Target, the head-tail adaptor protein from Eubacteriales: MLGNPELERALLEQTYDGVMTVTGASKQEVGGETVVTPDAVLHENIPCALSFSGTPDSKTDANSGQISYQATIYCAPDLTVPAGCRIAVQQYGATYRLKYSGESAVYPTHQQLSAVREERV

Starting nanobody, numbered sequentially along the chain: EVQLLESGGGLVQPGGSLRLSCAASGFTFSDADMSWVRQAPGKGPEWVSGIDSSGGLAWYADSVKGRFTISRDNSKNTLYLQMNSLRAEDTAVYYCARINSYIIDDLNSIDYRGQGTLVTVSS

A model of the two together, with the target as the first chain:
């Protein structure tokens, strides 16, 4: 069997117990002017899986007083998620607010969005 | 100094409505995710609702979904909670709270809360 991405995608998506909403800047032309909506909902109710990296990245930004931790979000491979957007994931009774780094690894069956979680110290 | 001042609490009959307000100062309100937390007499604190910094996304505890609406006005540095169809079990002190972490609906994500406003639902 040479592999079946549609079957593999369907099986993988059965493991998606999270739901995500993506927000970020939206640009529209109104009357010949560009109008920017900085916190528009870009995607809503998207199945996903949120996973935290094995060893947390404990970098602390001394200027902001924040600790940043790495997270990976698994979702449909054909979803467009712009850099710098924020992602809210509801999974297993908790709601997470994450910032998308702009990096994704795209495969036939899914993509892996690199995101950060922040905590003020 | 961060300050959060709740108002709008009071005595209301079951099925009634109240609107809580929270005046915020001492930080950039528009950069912060915010929440409402309540504590009923003799019970531990309970997360009620959260709202993102823009006001575009809101989340609710199952016990209040469909009855409560969180909102914010960033131009006035004010957080609101509209409470409809109130029940006796909604009786509590309600606290306005600032979220400082990535988990919105976790009490451990709160770094500041106000002194609270009492809501009593009684016939």

All structures and effects on binding described here were computed, and none was measured.

## Trial 1: D33->E

The binder edit D33->E ranked worse than the starting design, which served as the first reference. D33, in CDR1, had formed a salt bridge with target R97. Glutamate kept the charge but added a methylene, and the variant could not be placed confidently on the target, suggesting that reach mattered as well as charge.

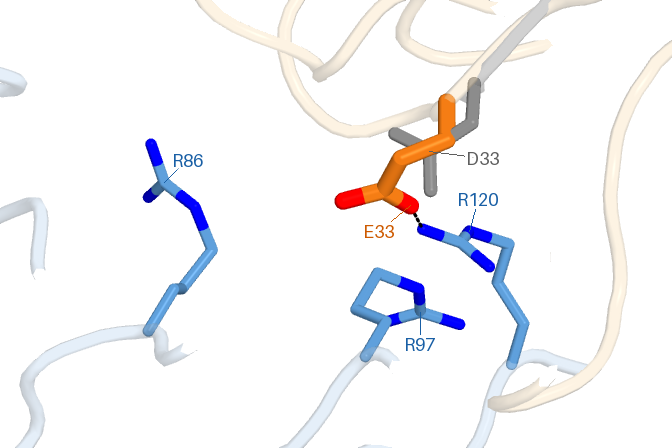
D33->E near target R86, R97 and R120, with the old side chain in gray, the new one in orange and target residues in blue. Dashes in these pictures mark polar contacts in a single prediction; a bond that most other predictions lack is treated as absent in the text.

## Trial 2: Y102->R

Y102->R, in CDR3, scored below the reference. The tyrosine had rested against target Y96 and R117, hydrogen-bonded to R117, and paired its backbone with those of R97 and E118. No reliable binding mode emerged with arginine, which plausibly gave up aromatic packing while bringing positive charge near the target's arginines.

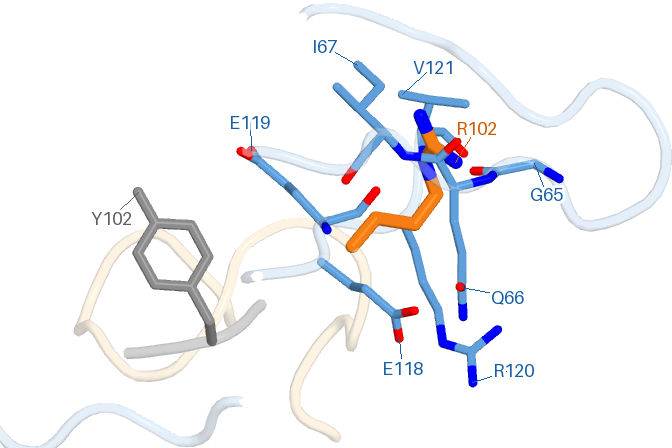
Y102->R, overlaid on the reference pose, with target G65 to I67 and E118 to V121.

## Trial 3: D52->R + L57->N

The CDR2 pair D52->R + L57->N was predicted to diminish binding. Binder D52 had only grazed target R97, while L57 lay against target T21 and T23. The variant's placement was uncertain. Repulsion from R97 and lost nonpolar contact with the threonines were both possible causes, but the trial did not separate them.

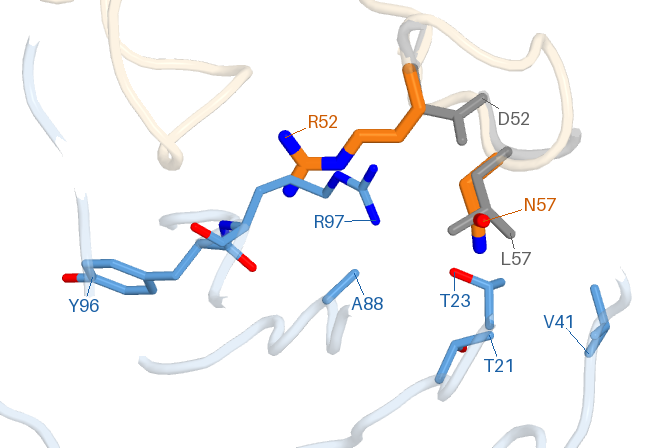
D52->R + L57->N, overlaid on the reference pose, near target T21, T23, Y96 and R97.

## Trial 4: D105->E

With D105->E in CDR3, predicted affinity decreased. The aspartate had sat against target A94 and T95, with hydrogen bonds to both the backbone and side chain of T95. The longer glutamate may have overshot these partners, although the model was too uncertain to show its contacts.

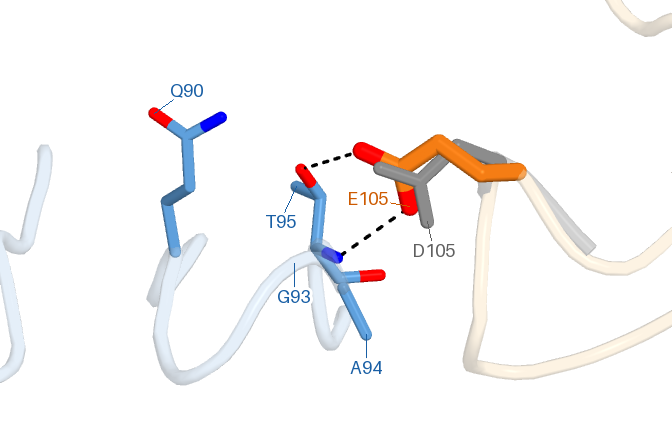
D105->E beside target Q90, G93, A94 and T95.

## Trial 5: I103->M

I103->M ranked lower than the reference. This CDR3 isoleucine had leaned on target Y96, and the variant found no convincing fit. Methionine is also hydrophobic but is more flexible, so the compact, branched shape of isoleucine may have suited the ring better.

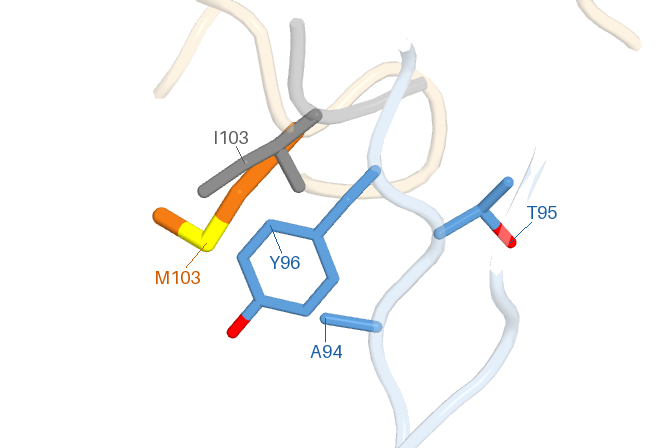
I103->M beside target A94, T95 and Y96.

## Trial 6: S101->V + I104->L

Together, the CDR3 edits S101->V + I104->L ranked worse. Binder S101 had made only marginal contact with target E118 and E119. Binder I104 had shared a backbone hydrogen bond with target T95 and packed against T95 and R97. Added bulk at 101 or the loss of strand-favoring beta-branching at 104 could have been responsible, but no dependable structure was obtained.

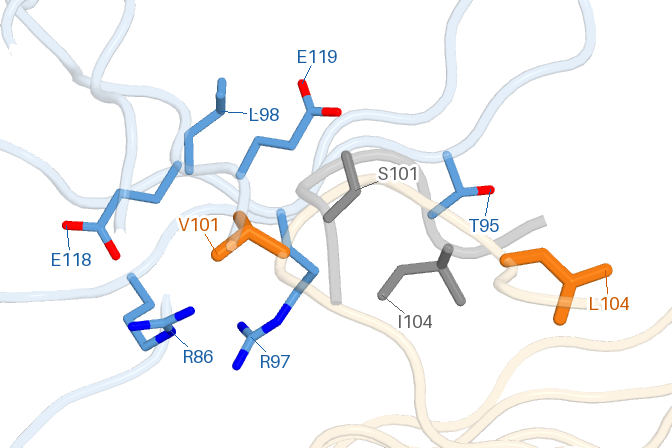
S101->V + I104->L, overlaid on the reference pose, near target T95, R97, E118 and E119.

## Trial 7: Y102->M + I104->L

Y102->M + I104->L scored below the reference. Both original residues had held CDR3 along the target strand from T95 to R97, through backbone pairing and side-chain packing. The new contacts could not be assigned with confidence. Because I104->L again came with a second edit, its own cost remained unknown.

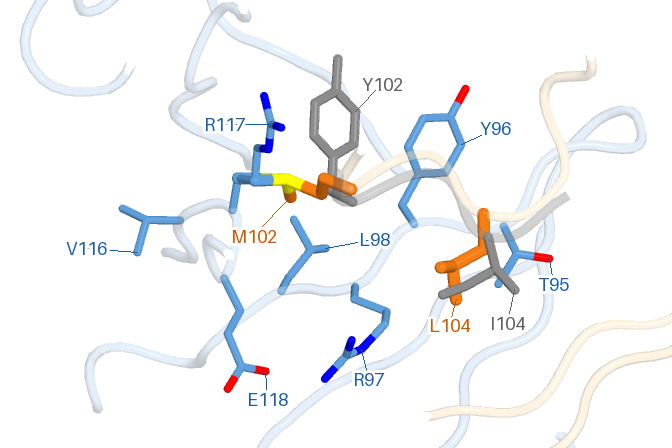
Y102->M + I104->L with target T95, Y96, R97, R117 and E118.

## Trial 8: G56->V

G56->V, in CDR2, ranked far better and became the reference. Glycine had made no consistent contact with the target, whereas valine packed against target D39, a loop residue already touched by binder S54. The gain probably came from filling unused space there, and valine may also have stiffened CDR2.

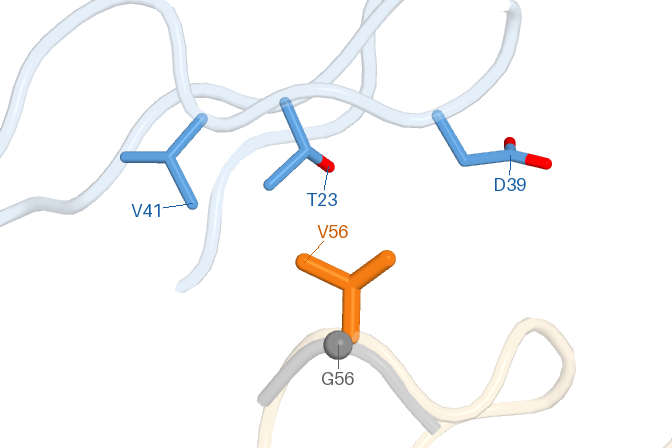
G56->V near target T23, D39 and V41.

## Trial 9: D105->S

D105->S was predicted to diminish binding relative to the new reference. Serine kept the hydrogen bond to the backbone of target T95, but lost the bond to its side chain and the packing against A94 and T95, perhaps because it was too short. Elsewhere, binder W59 gained contact with target A88 and Q90, while binder D33, N100 and Y102 lost contacts with target R97, R120 and Y69, respectively.

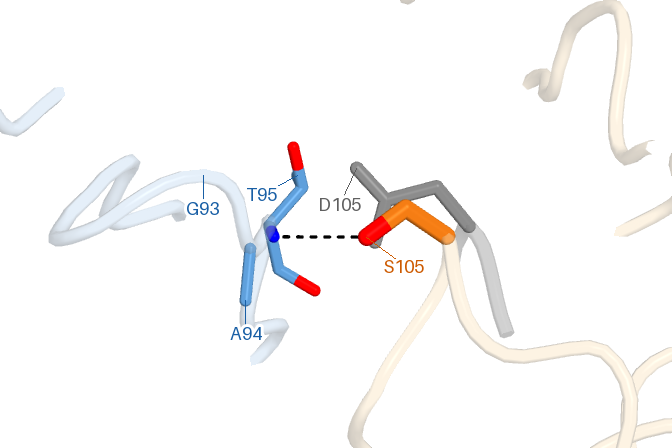
D105->S beside target G93, A94 and T95.

## Trial 10: W59->Y

W59->Y, in CDR2, scored far below the reference. Both rings lay against target T95, and a like-charge approach between binder R98 and target R120 disappeared, which would ordinarily help. The contacts therefore did not explain the drop, though tryptophan's broader ring may have covered the surface better.

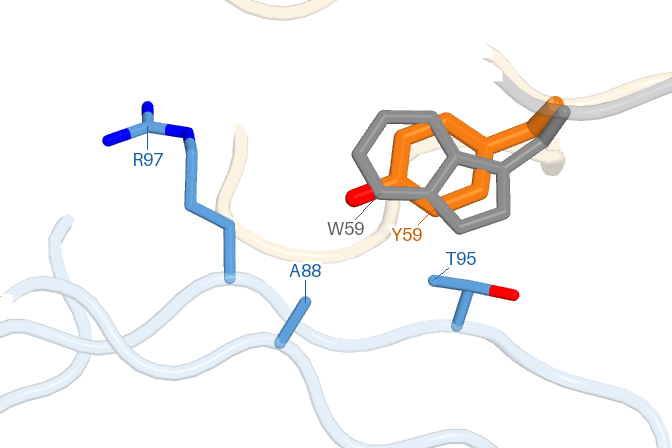
W59->Y near target A88, T95 and R97.

## Trial 11: S101->Q

Predicted affinity decreased sharply with S101->Q. In the reference, this CDR3 serine nestled against target E119, between binder N100 and Y102, whose backbones paired with the target. Glutamine yielded no trustworthy complex, possibly because a larger side chain disturbed that pairing.

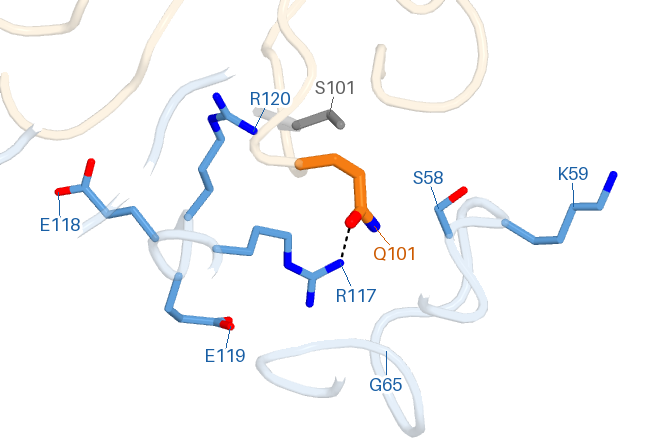
S101->Q with target S58, K59, G65 and R117 to R120.

## Trial 12: S101->K

S101->K ranked far lower than the reference. Lysine could in principle have turned serine's contact with target E119 into a salt bridge, but the binder's position became uncertain. Taken with the valine and glutamine variants, this suggested that small size mattered more here than complementary charge.

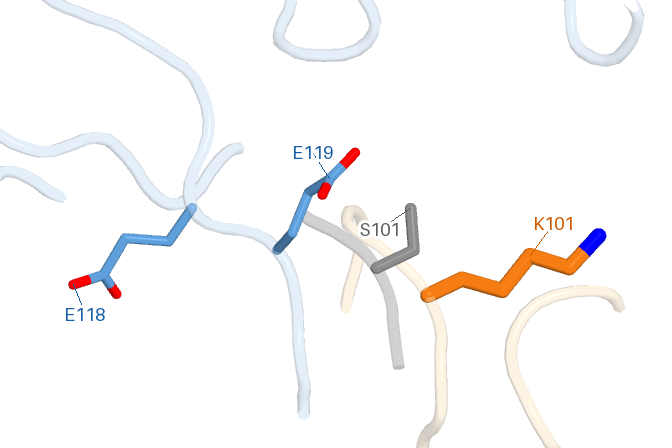
S101->K beside target E118 and E119.

## Trial 13: I103->W + I104->F

The double edit I103->W + I104->F ranked far worse. The isoleucines had gripped one target strand, I103 at Y96 and I104 at T95 and R97. Two aromatic rings may have been too bulky for such close pairing, but the variant's geometry was unresolved and neither edit was tested alone.

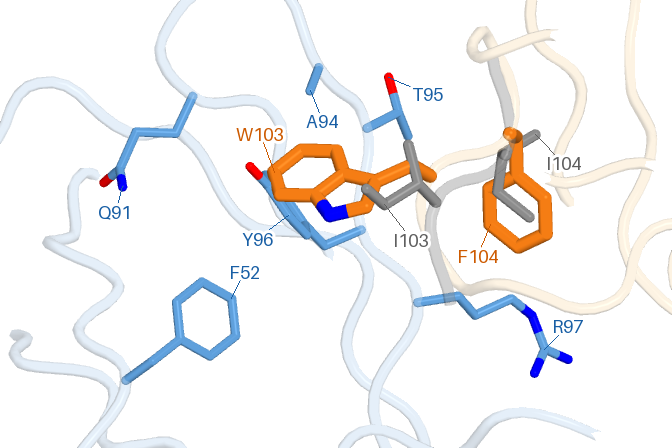
I103->W + I104->F, overlaid on the reference pose, with target F52, Q91 and A94 to R97.

## Trial 14: I103->S

I103->S was predicted to diminish binding greatly. Serine removed most of the nonpolar surface that had met target Y96, and no well-defined complex was found. Since the methionine and tryptophan variants also ranked lower, the position appeared to need both hydrophobicity and a compact shape.

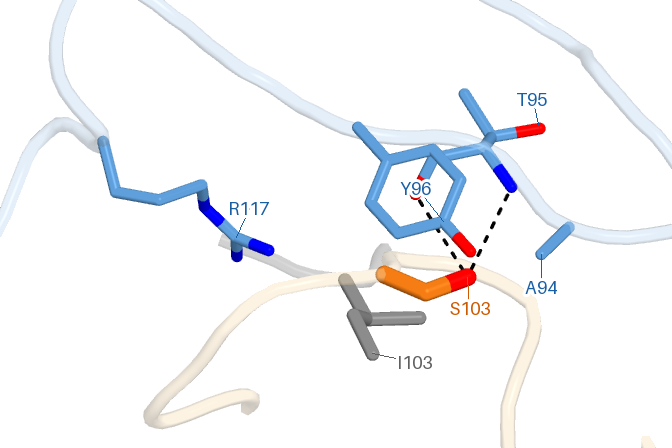
I103->S near target A94, T95, Y96 and R117.

## Trial 15: S53->D + D105->N

S53->D + D105->N scored above the reference, and both edits were carried forward. In CDR2, serine's hydrogen bond to target R97 gave way to salt bridges from D53 to R86 and R97, a natural match for this basic patch. In CDR3, N105 kept the contact with target A94 and the hydrogen bond to the T95 backbone, lost the other T95 contacts, and added a bond to the G93 backbone. Unlike aspartate, an amide can donate hydrogen bonds to backbone carbonyls.

Elsewhere, target R97 gained packing from binder W59 and lost it from D33, while binder N100 and Y102 lost hydrogen bonds to the backbones of target R120 and E118. Neither edit could be credited alone.

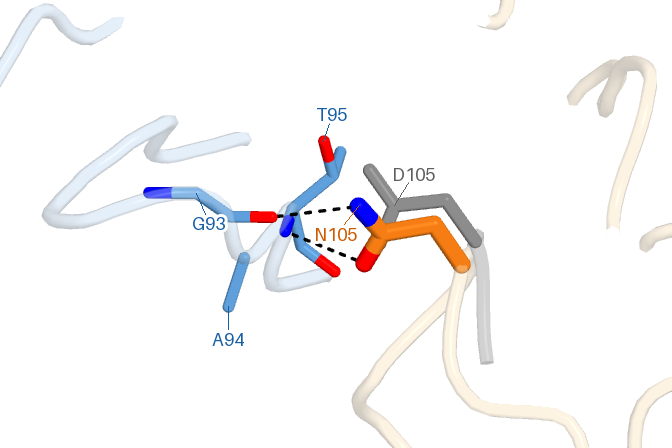
D105->N beside target G93, A94 and T95.

## Trial 16: W59->Y

Repeated on the updated reference, W59->Y ranked lower. Tryptophan had spanned target T95 and R97, whereas tyrosine reached only T95, although binder D33 regained its packing against R97. Both trials of this edit were consistent with a preference for the larger ring.

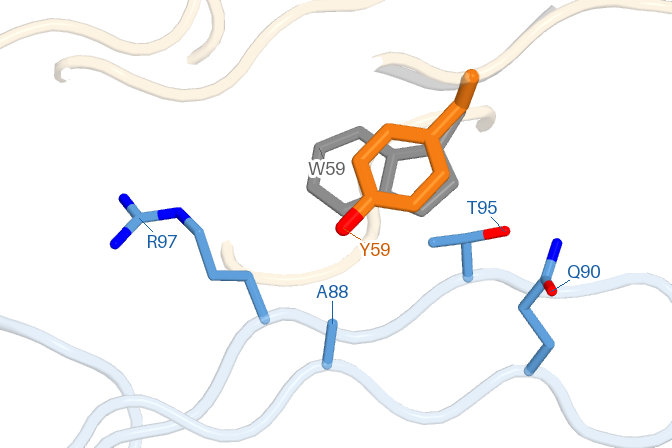
W59->Y with target A88, Q90, T95 and R97.

## Trial 17: A32->W

A32->W, in CDR1, was predicted to boost binding and joined the reference. Alanine had scarcely reached target R120, while tryptophan lay against it, plausibly because a broad aromatic face suits arginine's flat, charged group. The hydrogen bonds from binder N100 and Y102 to the backbones of target R120 and E118 also returned.

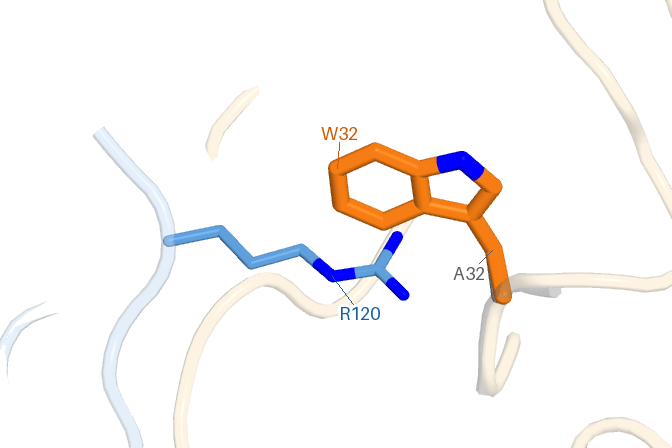
A32->W beside target R120.

## Trial 18: L57->Q

L57->Q scored below the reference and was not kept. Glutamine still touched target T21 and T23. Binder S101 gained a hydrogen bond to target E119, and binder Y102 gained one to target R117 along with packing against F52. These contacts did not account for the result, though leucine may have suited the threonine methyl groups better than a polar amide did.

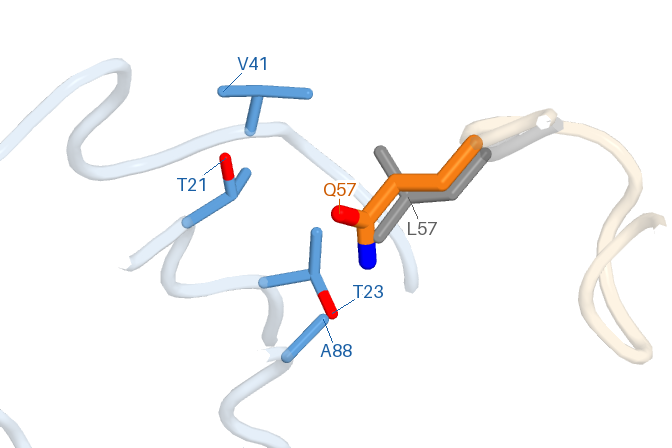
L57->Q near target T21, T23, V41 and A88.

## Best design

The best design carried A32->W + S53->D + G56->V + D105->N. It ranked far better than the start, and its interface was predicted with confidence.

Its sequence: EVQLLESGGGLVQPGGSLRLSCAASGFTFSDWDMSWVRQAPGKGPEWVSGIDDSGVLAWYADSVKGRFTISRDNSKNTLYLQMNSLRAEDTAVYYCARINSYIINDLNSIDYRGQGTLVTVSS

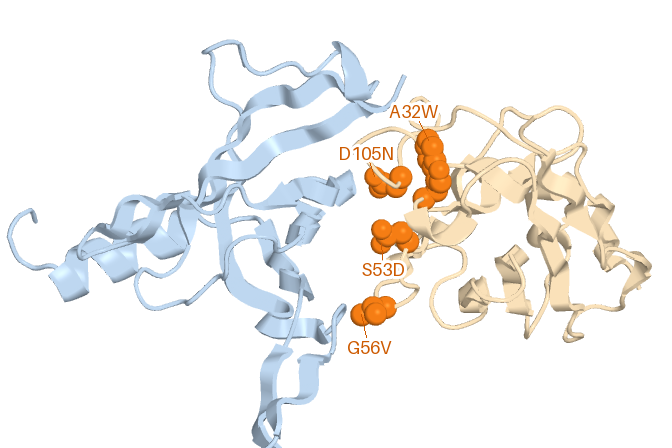
The whole final complex, with the target in pale blue, the binder in pale orange and side chains that differ from the start as orange spheres.

## What this target wants from a binder

The predictions favored a CDR3 whose backbone paired with target T95, R97, E118 and R120 through binder N100, Y102 and I104. Its preferred side chains were a small serine at 101, an aromatic ring at 102 against target Y96 and R117, and compact isoleucines at 103 and 104, although 104 was only edited in pairs. Position 105 suited a hydrogen-bonding group the size of aspartate or asparagine.

Around that core, they favored short acidic residues at binder 33 and 53 facing target R97, and tryptophans at 32 and 59 covering target R120 and T95/R97, respectively. Aliphatic residues suited binder 56, against target D39, and 57, against target T21 and T23.

They disfavored lengthening the acids at 33 or 105, enlarging 101, removing the ring at 102, reshaping 103, shrinking the ring at 59 and making 57 polar. Every variant that introduced arginine or lysine near this arginine-rich surface also ranked lower.